Side-chain changes in a minibinder against a bacterial DUF1273 family protein

Target, a bacterial DUF1273 family protein or one domain of it: MSLNIYTVSFFGHRELPNLFALEDKLMSILRNLINSKEYVEFLVGRDGDFDLLASAAIKRAVASYGNGNTHFTLVLPYMKAEYRNNEKEYLNYYDEVEVCAESSEAHPKSAIFERNKQMIIRSDLVICAIERKSGGAAKAVKYAEQHGKKIINLFDDEAVDKLP

Starting minibinder: QSAEERAAMIKLEYEAYKEELDFLLMMLRDIKNYLEEKEEEEDGDGGGDDDEEEVEYYKEKYERLSRYIEMVKAKLEALEAQM

Predicted structure:
């Protein structure tokens, strides 16, 4: 009687000049996840271009293919005034907003990476958009690799082949 | 696929990006309010290195978000042309 929750997190570069070029591949992956899994939890940040694309793609995929089997969670590295001031608007957009306890207690300069680690620990799959080996998203993906997580990079021609 | 299925998918795409745009405009307003508040404080003792770094971060975020908003507006116009 237990629900099998498939947890997916997203990491990509803060600036992506051809952002919408990734959208169709991302939508194909999201469709397959929603259609093949009993329940899918999506974990996102809201720190840069890829996070914004992923959020919009998730909302569209749930509207297009969802059957009540998804949960869309924003994970914050610490409590933020913009969330506190606009809680209703955030919860209309996301199903849940979570403040990561581990990163809230970390040094402020390391809080984003600690949040990313906690998202990865929970995840069955990491979807990423990484072209460079440096930066916060690349560090997160390296952490995921080191911890044996399944990873799909949208810039990889074989990304769709790695679907569950 | 059928013309009806294609039209329904375009409408869903439009509605999703319209929802995204509304949320982005709220985010932009909140950043603008923060930056205006900090401009009122800039002559005080609160102008340390951490404050300047935080203000610069939000100025950059404002620019990024504004660019993304323009991309979403263009996407919505293109979708409207197909509806």
């Amino acid at each position: 009687m237990s629900l099998n929750i498939y947890t997916v997190s997203f990491f990509g570069h803060r600036e992506l000049p051809n952002l919408f070029a990734l959208e169709d591949k991302l939508m194909s992956i999201l469709r397959n996840l929603i259609n093949s899994k009993e329940y899918v939890e999506f974990l996102v940040g809201r720190d840069g271009d890829f996070d914004l694309l992923a959020s919009a793609a998730i909302k569209r995929a749930v509207a297009s293919y969802g059957n009540g089997n998804t949960h869309f969670t924003l994970v914050l590295p610490y409590m933020k005034a913009e969330y506190r001031n606009n809680e209703k608007e955030y919860l209309n957009y996301y199903d849940e907003v979570e403040v990561c306890a581990e990163s809230s207690e970390a040094h402020p300069k390391s809080a984003i990476f600690e949040r990313n680690k906690q998202m990865i620990i929970r995840s069955d799959l990491v979807i990423c958009a990484i072209e460079r080996k440096s930066g916060g998203a690349a560090k997160a993906v390296k952490y995921a690799e080191q911890h044996g997580k399944k990873i799909i990079n949208l810039f990889d021609d074989e990304a769709v082949d790695k679907l569950p | 696929q059928s013309a009806e299925e294609r039209a329904a998918m375009i409408k869903l795409e439009y509605e999703a990006y319209k929802e995204e745009l509304d949320f982005l405009l709220m985010m932009l307003r909140d950043i603008k309010n923060y930056l205006e508040e900090k401009e009122e404080e800039e002559d005080g003792d609160g102008g340390g290195d951490d404050d300047e770094e935080e203000v610069e971060y939000y100025k950059e975020k404002y620019e990024r978000l504004s660019r993304y908003i323009e991309m979403v507006k263009a996407k919505l116009e293109a979708l409207e042309a197909q509806m």

All structures and binding effects described here are computed, and none come from measurements.

1. The first variant changes Glu13 to Tyr, Glu19 to Lys, Glu20 to Asp and Arg29 to Gln, all in binder helix 1. The three glutamates form salt bridges with target Arg60, Lys59 and Arg46, respectively, while Arg29 has no steady partner. This variant shows poorer predicted binding, so the starting design remains the parent sequence. All three bridges disappear, although Tyr13 still packs against target Arg60 and Asp20 hydrogen-bonds to target Tyr93. Lost charge pairing is a plausible cause, but no single change can be blamed.

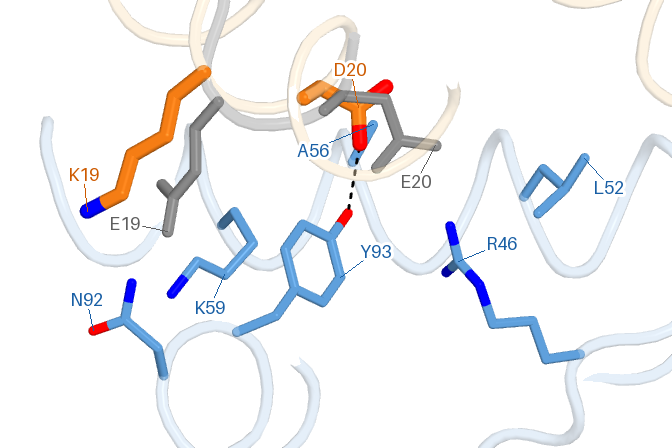
Glu20 to Asp and Glu19 to Lys near target Arg46, Lys59 and Tyr93, with old side chains gray, new ones orange and target residues blue. In every panel, a dashed line is a polar contact in that particular model; a bond that most other predictions lack is treated as absent in the text.

2. Met27 to Glu alters a helix 1 residue that lies against target Arg46. The variant's modelled grip on the target tightens, and it becomes the parent sequence. Glu27 keeps that packing and adds a salt bridge to Arg46 and a hydrogen bond to target Tyr90, while binder Glu20 loses its links to target Arg46, Ala56 and Tyr93. A polar side chain probably suits this arginine and tyrosine better than methionine does.

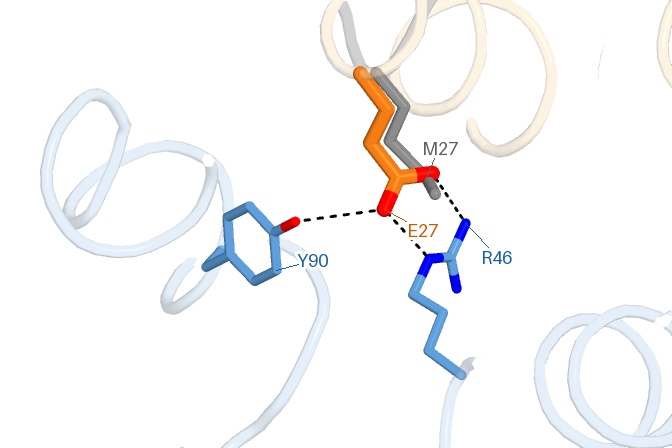
Met27 to Glu beside target Arg46 and Tyr90.

3. Tyr57, in binder helix 2, hydrogen-bonds to target Lys80. Following Tyr57 to Glu, the binder is predicted to bind about as tightly as the parent sequence, which is retained. Glu57 finds no steady partner, and binder Glu20 regains its earlier contacts. The bond to Lys80 seems dispensable, or its loss is offset elsewhere.

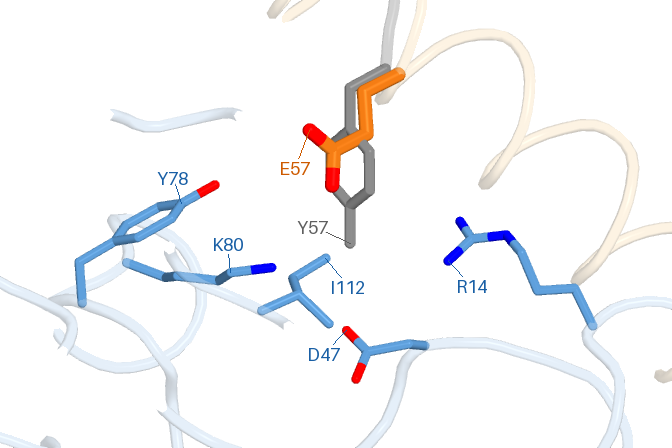
Tyr57 to Glu, with target Arg14, Tyr78 and Lys80.

4. Glu54 to Phe replaces a helix 2 residue with no lasting target contact. In the predictions this variant roughly matches the parent sequence, and the change is set aside. The new ring rests on target Tyr78, apparently too peripheral a contact to matter.

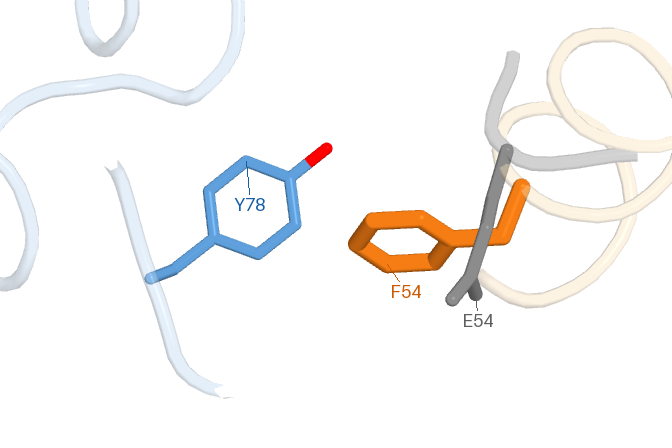
Glu54 to Phe beside target Tyr78.

5. This variant combines Tyr17 to His and Arg29 to Lys in helix 1 with Glu54 to Phe and Tyr57 to Glu in helix 2. Tyr17 packs against target Phe20 and Glu23 and hydrogen-bonds to the latter. Of the others, only Tyr57 has a steady partner, target Lys80. The modelled complex is likely tighter than with the parent sequence, and all four changes are carried forward. His17 keeps the hydrogen bond but loses the packing, and the other new residues make no steady target contact. The helix 2 changes were each neutral alone, which points to His17, Lys29 or the combination, but the contacts do not explain the gain.

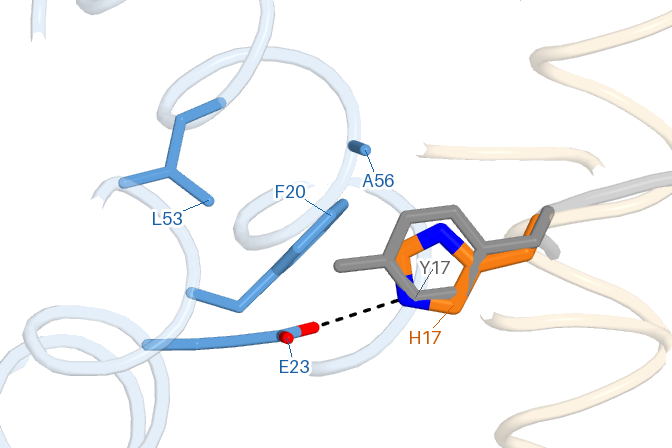
Tyr17 to His, with target Phe20, Glu23, Leu53 and Ala56.

6. Next come Glu13 to Asp, Met26 to Tyr and Glu27 to Lys in helix 1, with Met71 to Tyr in helix 2. Glu13 pairs with target Arg60, Met26 lies on target Asn86 and Tyr90, Glu27 bonds to target Arg46 and Tyr90, and Met71 grazes target Leu19 and Phe20. Should these changes be made, recognition of the target is expected to deteriorate sharply, so the parent sequence stays. No reliable bound arrangement emerges, leaving the new contacts unknown. Lys27 might repel target Arg46, though any of the changes could contribute.

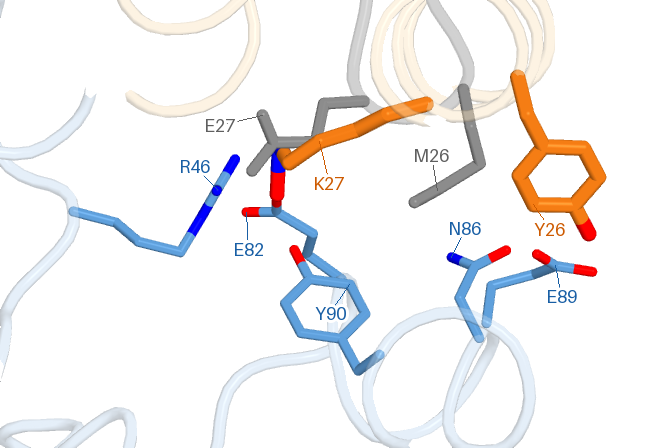
Glu27 to Lys and Met26 to Tyr, with target Arg46, Asn86, Glu89 and Tyr90.

7. Glu20 to Asn, Phe23 to Ile and Leu24 to Phe in helix 1 are joined by Arg64 to Tyr in helix 2. Glu20 touches target Ala56, and Leu24 touches target Leu52. Phe23 nestles among target Arg46, Glu89, Tyr90, Tyr93 and Tyr94, while Arg64 sits near the like-charged target Arg14. The variant shows much poorer predicted binding and is dropped. Asn20 and Tyr64 hydrogen-bond to the target backbone and Phe24 reaches target Arg46, but Ile23 retains only target Tyr93. Losing the ring's broad packing may outweigh the additions, although this variant does not isolate it.

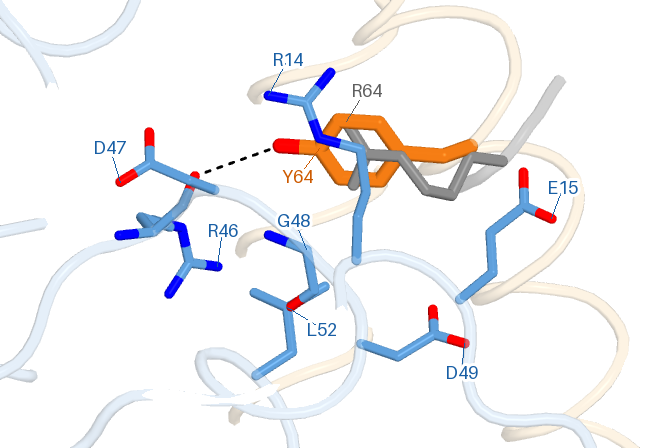
Arg64 to Tyr, with target Arg14, Arg46, Asp47 and Gly48.

8. Arg64 to Lys keeps the positive charge that helix 2 holds near target Arg14. The predicted grip neither tightens nor loosens appreciably, and arginine stays. Lys64 forms a salt bridge with target Glu15, while binder Leu24 loses touch with target Leu52. The new bridge may be too exposed to solvent to add much.

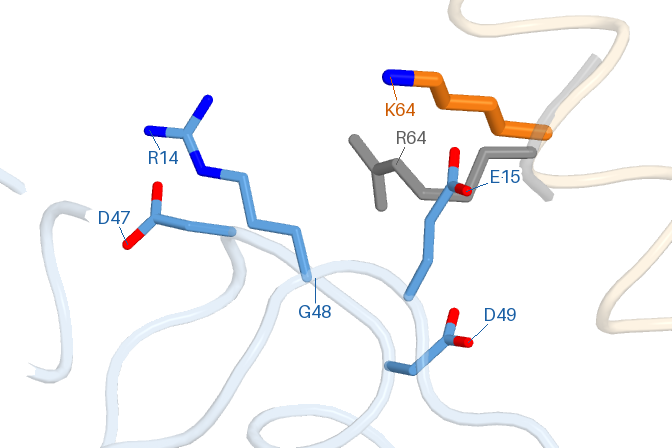
Arg64 to Lys near target Arg14, Glu15 and Asp49.

9. Met9 to Thr, Leu24 to Lys and Met26 to Tyr alter helix 1, and Val72 to Leu alters helix 2. Met9 brushes target Ser64 and Tyr65, and Val72 brushes target Phe20. Leu24 rests on target Leu52, and Met26 on target Asn86 and Tyr90. Following these changes, the binder is predicted to bind far less tightly, and none is kept. Thr9 has no steady contact, Leu72 packs on target Phe20, and Tyr26 hydrogen-bonds to target Asn86 and Glu89. Lys24 trades hydrophobic packing for a position near the positive target Arg46, and binder Phe23 loses target Arg46 and Tyr90. Repulsion and disturbed packing are plausible causes, with individual shares unknown.

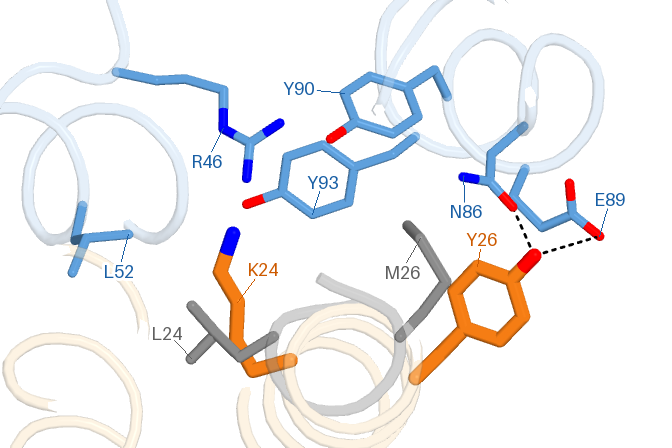
Met26 to Tyr and Leu24 to Lys, with target Arg46, Leu52, Asn86 and Glu89.

10. Glu20 to Tyr enlarges the helix 1 residue that rests on target Ala56. This variant falls far below the parent sequence in predicted binding and is discarded. Tyr20 looks well connected, hydrogen-bonding to target Arg46 and the Leu52 backbone and packing against target Leu52, Ser55, Ala56 and Tyr93. However, binder Leu24, Glu27 and Tyr68 lose packing on target Leu52, Arg46 and Asp49, respectively. The ring may crowd its neighbors, and removing a negative charge from this basic area may also cost something.

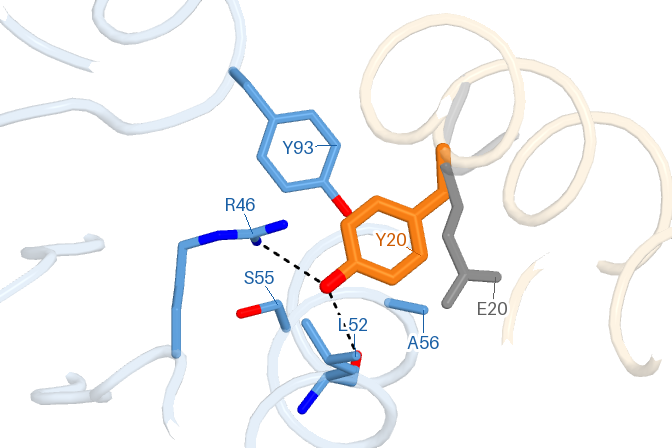
Glu20 to Tyr among target Arg46, Leu52, Ser55, Ala56 and Tyr93.

11. Leu12 to Tyr changes an early helix 1 residue that touches target Ser64. The computed complex is likely no different in strength from that of the parent sequence, so leucine remains. Tyr12 covers target Ala63 as well as Ser64, but these small side chains probably offer a ring little extra surface to bury.

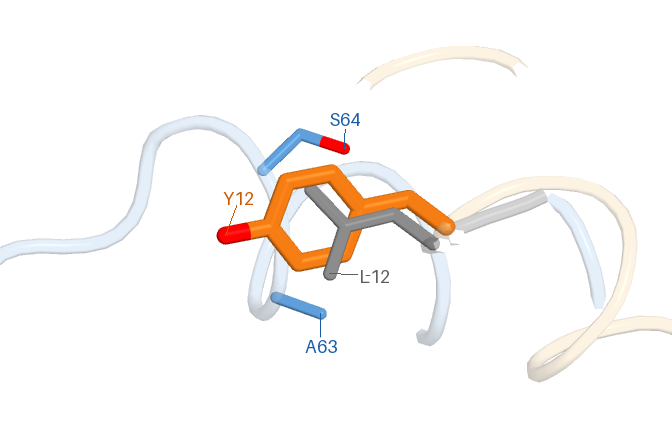
Leu12 to Tyr beside target Ala63 and Ser64.

12. Glu27 to Asn removes the helix 1 charge that pairs with target Arg46, from a residue that also hydrogen-bonds to target Tyr90. Should this change be made, predicted recognition will continue essentially unaltered, and Glu27 is retained. Asn27 hydrogen-bonds to both partners. The earlier gain over methionine therefore seems to reflect polar bonding more than a need for negative charge.

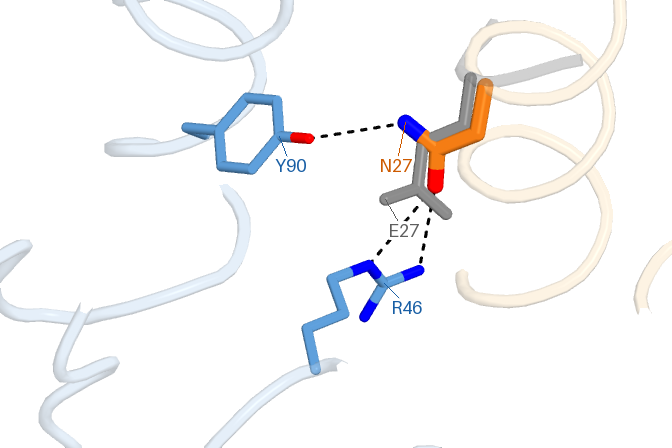
Asn in place of Glu27, beside target Arg46 and Tyr90.

13. Asp30 to Gly strips away a helix 1 side chain that hydrogen-bonds to target Asn85 and Asn86. The variant shows about the same predicted binding, and the parent sequence stands. Gly30 only skims target Glu82, while binder Tyr34 and Phe54 pick up target Ala81 and Tyr78. The lost bonds may be worth little, or the new packing may compensate.

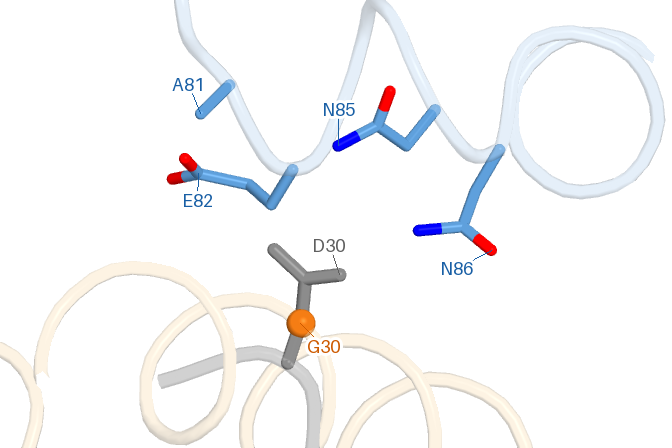
Asp30 to Gly, with target Ala81, Glu82, Asn85 and Asn86.

14. Met71 to His replaces a helix 2 residue in light contact with target Leu19 and Phe20. The modelled grip is neither clearly tighter nor looser, so methionine stays. His71 packs against target Phe20, and binder Arg67 switches its salt bridge from target Asp49 to Glu15. These exchanges appear to balance out.

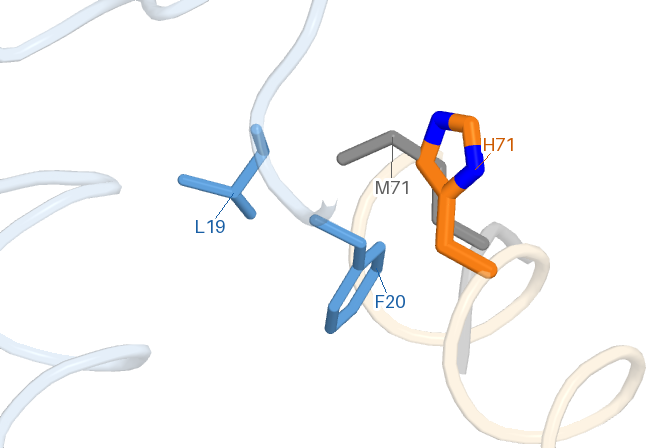
Met71 to His beside target Leu19 and Phe20.

15. Tyr68 to Phe removes a hydroxyl from helix 2. The tyrosine packs against target Leu19, Asp49 and Leu52 and hydrogen-bonds to the backbone of target Leu53. Following this change, the binder is predicted to bind more tightly, and the variant becomes the parent sequence. Phe68 sits among target Leu19, Phe20, Leu52, Leu53 and Ala56. Without a hydroxyl to satisfy, the ring probably settles more fully into this hydrophobic patch.

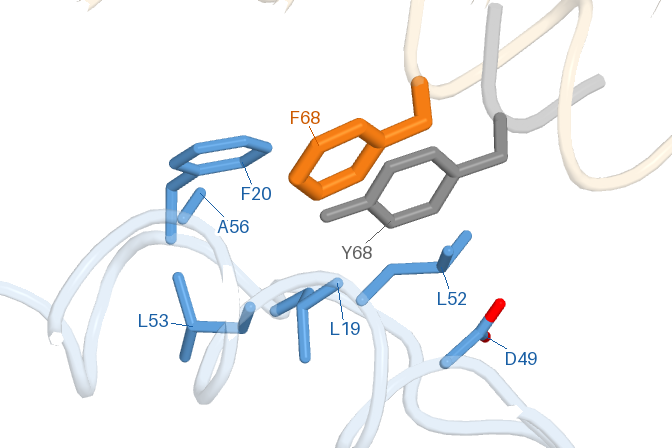
Tyr68 to Phe among target Leu19, Phe20, Asp49, Leu52, Leu53 and Ala56.

The best design overall carries Tyr17 to His, Met27 to Glu, Arg29 to Lys, Glu54 to Phe, Tyr57 to Glu and Tyr68 to Phe. It is predicted to bind far better than the starting design, and its interface is modelled with confidence.

Its sequence is: QSAEERAAMIKLEYEAHKEELDFLLMELKDIKNYLEEKEEEEDGDGGGDDDEEFVEEYKEKYERLSRFIEMVKAKLEALEAQM

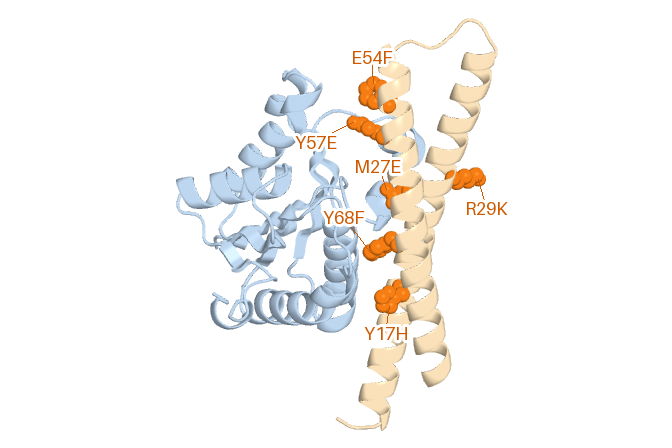
The whole final complex, with the target pale blue, the binder pale orange and side chains that differ from the start as orange spheres.

For this target, the predictions favor two aromatic anchors on the binder. Phe68 fills the hydrophobic patch around target Leu19, Phe20, Leu52 and Leu53, where it does better than tyrosine. Phe23 lies against target Arg46, Tyr90, Tyr93 and Tyr94, though its importance is inferred from contacts and a combined variant. Binder position 27 favors a polar partner for target Arg46, either glutamate or asparagine, and position 20 fares best as glutamate among the residues tried. Around these, binder Glu13, Glu19, Lys61 and Lys75 form salt bridges with target Arg60, Lys59, Glu82 and Glu23, respectively.

The predictions argue against tyrosine at binder position 20 and, less directly, against lysine at 24 or 27 near target Arg46, tyrosine at 26, or removing the ring at 23. Binder positions 12, 30, 54, 57, 64 and 71 tolerate the single changes tried but gain nothing clear from them. The models favor matching each side chain to the local chemistry over simply adding contacts.